User: A phenylalanine at the end of a helix stands out in this site on L antigen family member 3. How does a nanobody engage it?

Target: MEVQRALEFTLSVPFPSPLNARIAHGALSPDPEPRKAEVSKELTVVENLLHVRWRAAEARLLRVSINSFLDHLGLVVETMEQFGPPVPR

Starting nanobody: EVQLVESGGGLVQPGGSLRLSCAASDYPLSVFRVGWYRQAPGKGREFVAAITTLGYALYADSVKGRFTISRDNSKNTVYLQMNSLRAEDTAVYYCAAAGPGSRGPDYWGQGTQVTVSS

Here is the predicted structure of the unmutated complex.
């Protein structure tokens, strides 16, 4: 059995605090990949950074997954701003 | 004007469970991000959990792994399932809703009391 070499892409998203990064990680980690056998996405938190690593056999699959993640990240970030840990008004 | 009504609060023993509901009338809750806050006597209002319009859930560290927020748009309701309850979870729980681009919650319910006591 031979595994084809995967294309990789990484993204590092900074947050105002480590707590914000952990909340984002918790919200986005359960997000399923529709084609798990063909695309993988790993999320890790280091301090205030959310690191995301993709692996996919085809660039098209990578692009679709990255775009979907960015859309969902936007929703989560906005929701954190509306409801998250208190910030002075 | 959106009215939010919380229900499901009550008295429960430590380790027990409760499910809170936040329902809206005459307006689709599905267009709002919805969250839960709580306030214990003599303390400030504390963020508990929030859910996006697409169902992504955000949790405060103190409740992660014990509480689950969910939404059922067909019933126009958001739920907070609270498991493994502790005495420090005792508070009035408030539902809040925020629209797109709001700087914070636009609408608040009147709250439901949760008491965790032996």
């Amino acid at each position: 059995m031979e595994v084809q070499r995967a294309l990789e892409f990484t993204l590092s998203v900074p947050f105002p605090s480590p707590l914000n990064a952990r909340i984002a990680h918790g919200a986005l980690s359960p997000d399923p990949e529709p084609r798990k056998a063909e695309v993988s996405k790993e999320l890790t938190v280091v301090e205030n950074l959310l690191h995301v690593r993709w692996r996919a056999a085809e660039a098209r699959l990578l692009r679709v997954s990255i775009n979907s993640f960015l859309d969902h990240l936007g929703l989560v970030v906005e929701t954190m701003e509306q409801f998250g840990p208190p910030v002075p008004r | 004007e959106v009215q939010l009504v919380e229900s499901g609060g009550g008295l429960v023993q430590p380790g027990g469970s409760l499910r809170l509901s936040c329902a809206a009338s005459d307006y689709p809750l599905s267009v709002f991000r919805v969250g839960w806050y709580r306030q214990a006597p003599g303390k400030g209002r504390e963020f508990v959990a929030a859910i996006t319009t697409l169902g992504y859930a955000l949790y405060a560290d103190s409740v992660k792994g014990r509480f689950t927020i969910s939404r059922d748009n067909s019933k126009n309701t958001v739920y907070l399932q609270m498991n493994s309850l502790r005495a420090e979870d005792t508070a009035v729980y408030y539902c809040a809703a925020a629209g797109p681009g709001s700087r914070g919650p636009d609408y608040w319910g009147q709250g439901t009391q949760v008491t965790v006591s032996s």

Model: The target's F83 is surrounded by binder Y37, F47, A50, A98 and P105, numbering each chain sequentially. CDR1 and CDR3 reach target E78 and Q82, while CDR2 lies across two helices. All structures and binding effects here are computed and would need experimental confirmation.

User: Would a first trial of V34D/T53I leave binding unaffected?

Model: No, predicted binding drops. Binder V34 in CDR1 and T53 in CDR2 only graze target F83 and L75, respectively. The variant cannot be placed reliably. Burying aspartate's charge may be costly, but the substitutions are not separated.

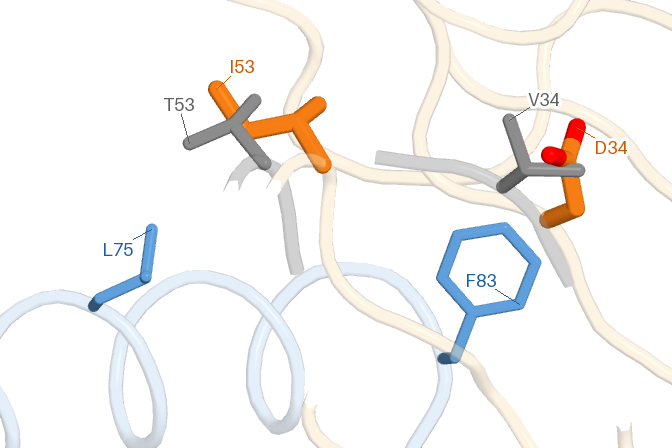
V34D/T53I near target L75 and F83, with old side chains gray, new ones orange and target residues blue. Here and below, any dashes link polar atoms that lie close in one sampled model; the text counts only contacts that most of the models share.

User: Is T52S an upgrade over the incumbent, the best design so far?

Model: No, it is a predicted downgrade. T52 in CDR2 rests against target T79, and with serine the binding position becomes uncertain. Threonine's extra methyl may help fill the interface or steady the loop.

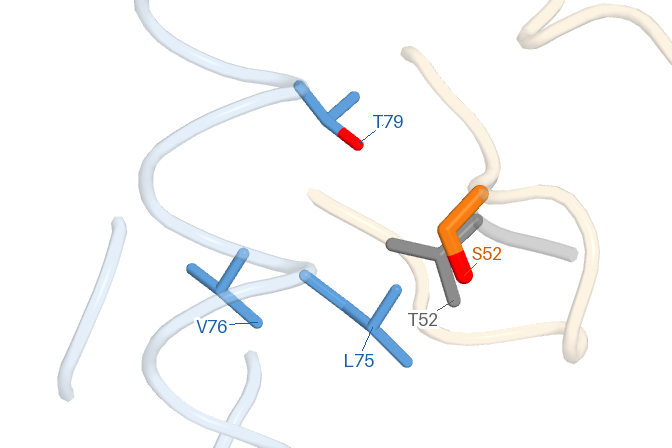
T52S beside target L75, V76 and T79.

User: With R33Y/S102D, would binding get stronger?

Model: No, it is expected to weaken. In CDR1, tyrosine trades arginine's salt bridge with target E78 for a hydrogen bond and loses the hydrogen bonds to T79 and Q82. In CDR3, D102 keeps the backbone bond to target Q82. Both substitutions make the binder more negative, which may suit E78 poorly.

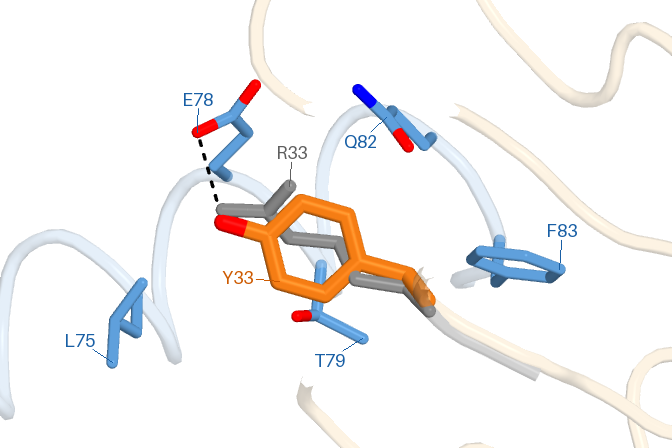
R33Y among target L75, E78, T79, Q82 and F83.

User: Would binding be unaffected by G35I/Y56N?

Model: No, modelled binding falls, with no dependable placement. G35 in CDR1 lies at the edge of target F83, where isoleucine adds bulk. Y56 in CDR2 touches target A27, L28 and V76 and hydrogen-bonds to D31 and H72. Either substitution could be responsible.

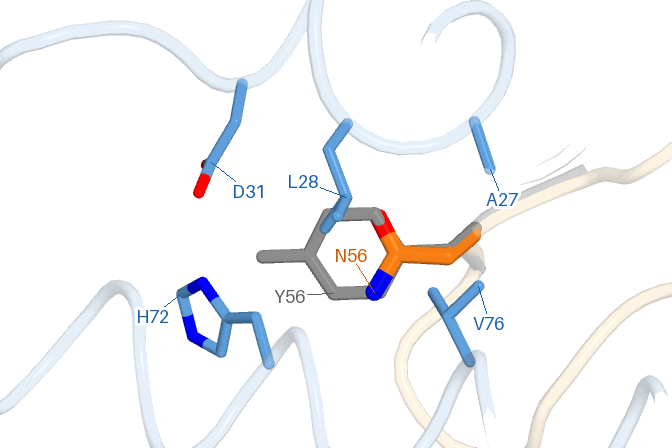
Y56N, laid onto the earlier design's pose, near target A27, L28, D31, H72 and V76.

User: Does L54F/L58F improve on the incumbent?

Model: No, it is a computed step down. In CDR2, L54 meets target L75, and L58 nestles among target I23, A27, T79 and M80. The variant's position is unresolved; rigid rings may fit these surfaces less well than leucines.

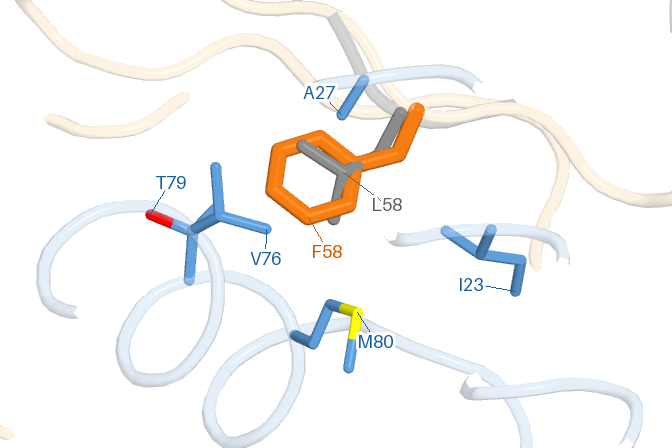
L58F among target I23, A27, V76, T79 and M80.

User: Would G101P/P105D strengthen binding?

Model: No, the prediction is weaker binding, without a clear arrangement. In CDR3, G101's backbone hydrogen-bonds to target E78, and P105 leans against F83. Proline restricts the backbone and lacks an amide hydrogen, while aspartate puts charge beside a nonpolar ring. Either could hurt.

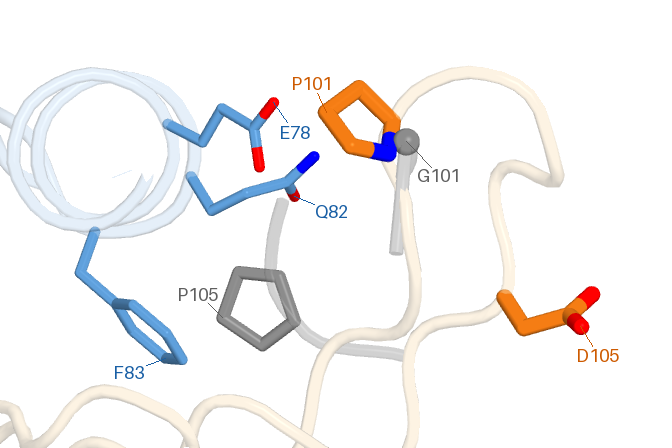
G101P/P105D near target E78, Q82 and F83.

User: Is it true that R33W/T53I would make no difference?

Model: No, predicted binding drops sharply, and no trustworthy complex emerges. Tryptophan cannot reproduce R33's salt bridge and may crowd target E78, T79 and Q82. T53I could contribute too, as it is never tried alone.

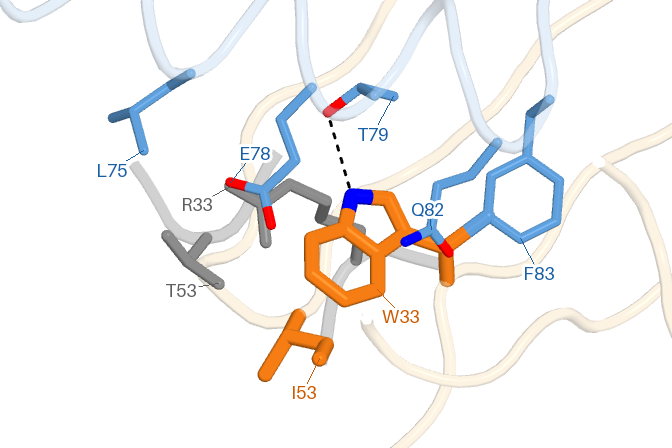
R33W/T53I near target L75, E78, T79, Q82 and F83.

User: Is P100N an upgrade?

Model: Yes, a predicted upgrade, and it becomes the incumbent. Both residues at this CDR3 position only brush target E78, and binder R33 loses its hydrogen bond to target T79, so contacts do not explain the gain. Removing proline may let the loop settle better.

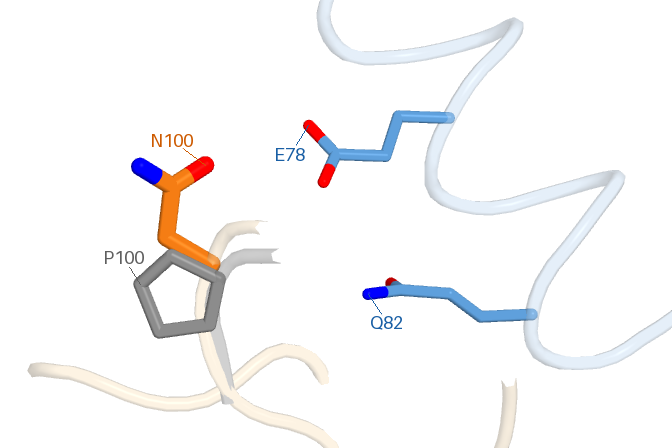
P100N near target E78 and Q82.

User: If the incumbent carried Y56N/N100L, would binding get stronger?

Model: Yes, it is expected to strengthen, and both substitutions carry forward. N56 gives up target D31 but keeps the H72 hydrogen bond and adds one to A27's backbone. Binder L54 gains contact with target H72, while L100 still only skims E78. This trial cannot divide the credit, but it casts suspicion on G35I in the earlier pairing.

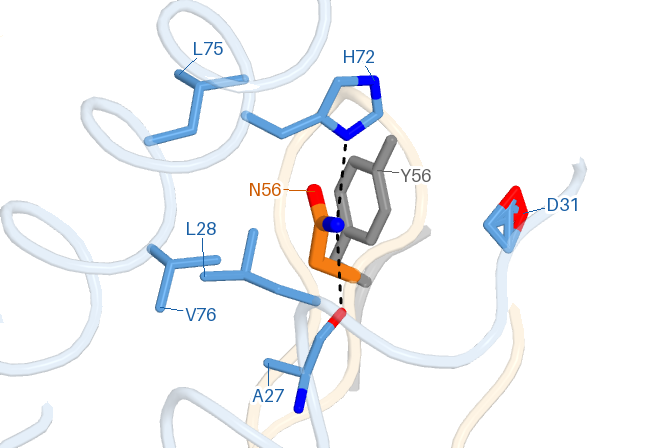
Y56N among target A27, L28, D31, H72, L75 and V76.

User: Would F32L/N56F leave binding as it is?

Model: No, computed binding declines. Position 32 in CDR1 makes no lasting target contact either way. F56 covers target A27, D31, H72 and V76, but its ring cannot form asparagine's hydrogen bonds. Binder T52 and L54 also lose touch with target L75 and H72, respectively. The lost bonds are a plausible cause, though F32L may matter.

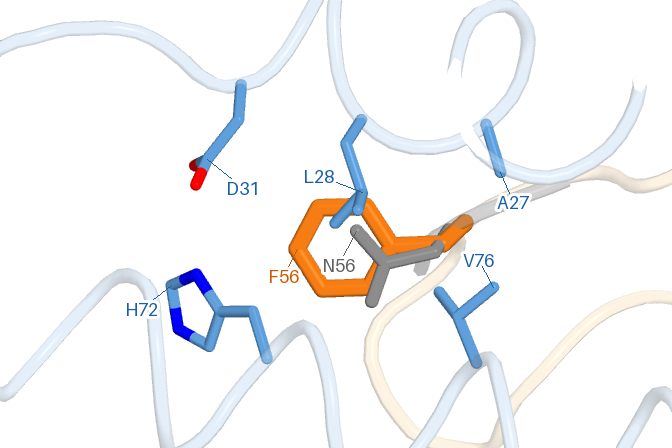
N56F among target A27, L28, D31, H72 and V76.

User: Is N56A alone an improvement?

Model: No, it is a large predicted downgrade. Alanine still touches target A27 but loses both hydrogen bonds and the contacts with H72 and V76. Asparagine appears to matter by linking the two helices.

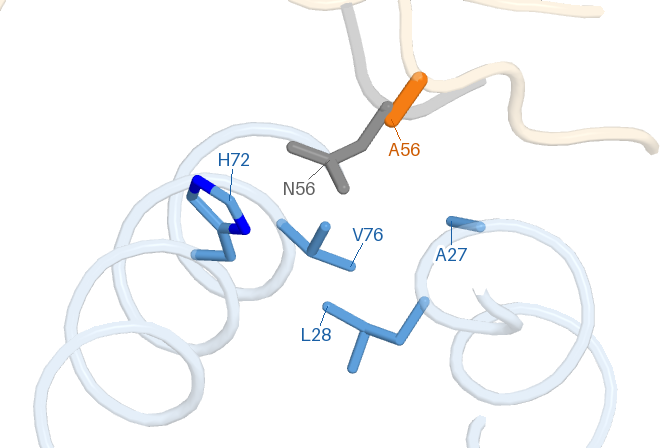
N56A near target A27, L28, H72 and V76.

User: Would the binder hold more tightly with L54D/G104V?

Model: No, modelled binding is much weaker, and the placement is unreliable. Aspartate replaces the nonpolar side chain covering target H72 and L75. G104 in CDR3 hardly reaches target Q82, but valine could strain the loop. Their effects cannot be separated.

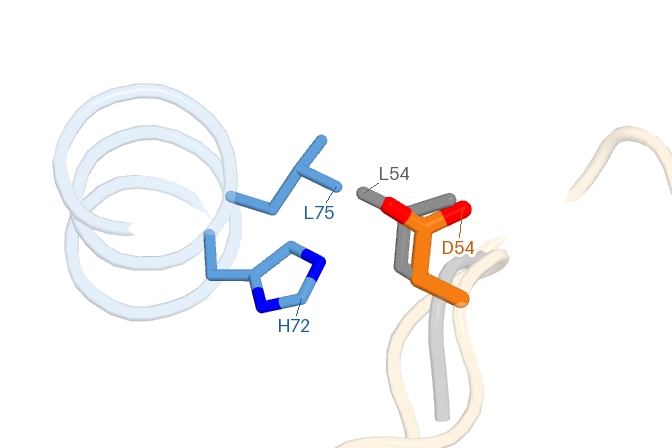
L54D beside target H72 and L75.

User: Is binding unaffected by R33N/G99R?

Model: No, predicted binding rises, making this the new incumbent. N33 gives up the salt bridge and the contact with target F83, but hydrogen-bonds to E78, T79 and Q82. A compact amide seems to suit this polar cluster. R99 in CDR3 keeps glycine's backbone bond to target Q82 and restores the positive charge removed at 33. Neither substitution can take sole credit.

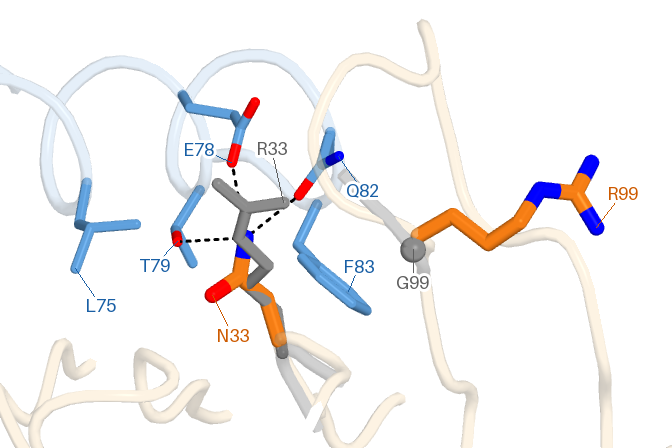
R33N/G99R near target L75, E78, T79, Q82 and F83.

User: Is going back with N56Y an upgrade?

Model: No, it is a steep computed downgrade. Tyrosine still touches target A27 and V76 and hydrogen-bonds to H72, but the bond to A27's backbone disappears, as does binder L54's contact with H72. This isolates asparagine's advantage in this background, probably because its shorter side chain can bond to both helices.

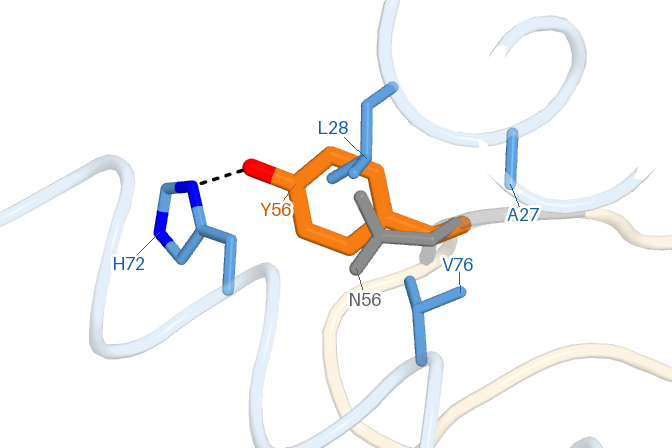
N56Y among target A27, L28, H72 and V76.

User: Would V34I make binding stronger?

Model: No, predicted binding stays about the same, so the incumbent keeps valine. Both side chains make only glancing contact with target F83, and the extra carbon seems to add nothing.

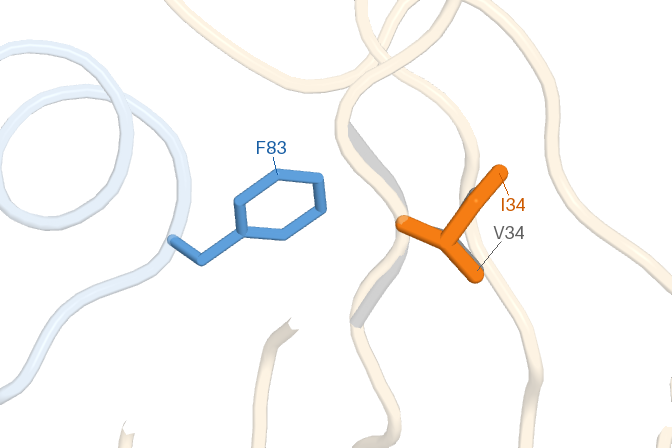
V34I near target F83.

User: Would G35L/A98L leave binding untouched?

Model: No, expected binding falls steeply, with no convincing placement. Binder G35 borders target F83, and A98 in CDR3 lies against Q82 and F83. Leucine at either position may fill space the target's ring needs.

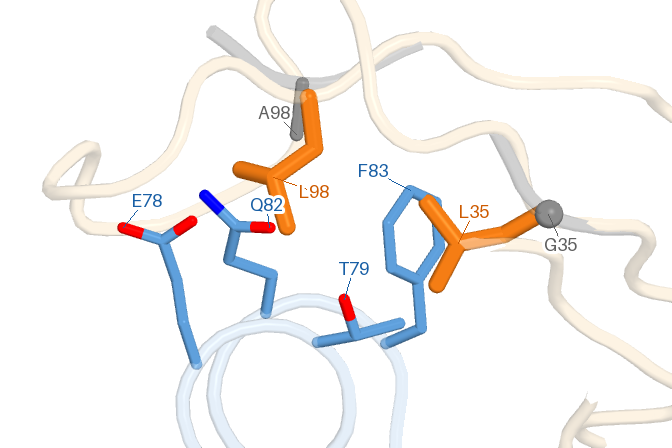
G35L/A98L, laid onto the earlier design's pose, near target E78, T79, Q82 and F83.

User: Which design comes out best overall?

Model: The one carrying R33N/Y56N/G99R/P100L relative to the start. It is predicted to bind far better, with a confidently modelled interface.

Final nanobody: EVQLVESGGGLVQPGGSLRLSCAASDYPLSVFNVGWYRQAPGKGREFVAAITTLGNALYADSVKGRFTISRDNSKNTVYLQMNSLRAEDTAVYYCAAARLGSRGPDYWGQGTQVTVSS

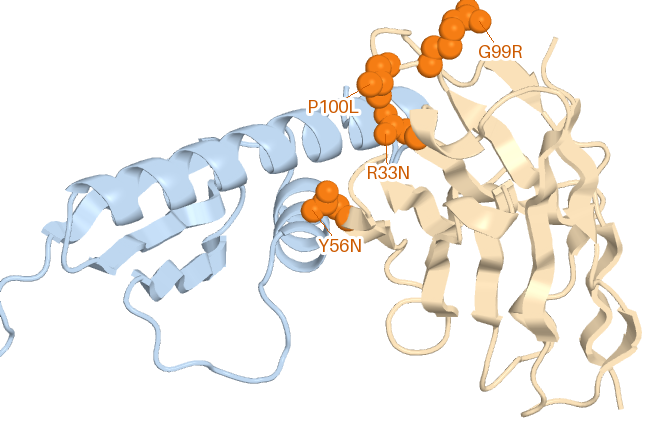
The whole final complex, with the target pale blue, the binder pale orange and side chains that differ from the start as orange spheres.

User: What does this target want from a binder?

Model: The predictions favor a roomy, largely nonpolar cradle for target F83, made of binder Y37, F47, A50, A98 and P105, with G35 left small. Binder T52, L54 and L58 supply moderately sized side chains against the helices, and D61 pairs with target R22. Positions 37, 47, 50 and 61 are never varied, so their roles rest on contacts alone.

At the polar spots, the predictions favor short hydrogen-bonding side chains. The clearest case is binder N56, linking target A27 and H72. Binder N33, tested only alongside R99, engages target E78, T79 and Q82, while the CDR3 backbone at 99, 101 and 102 also bonds to E78 and Q82.

They disfavor alanine or tyrosine at 56, serine at 52 and proline at 100. On the weaker evidence of paired substitutions, they also argue against rings at 33, 54 and 58, phenylalanine at 56, proline at 101, bulk at 35 or 98, and aspartate against nonpolar surfaces.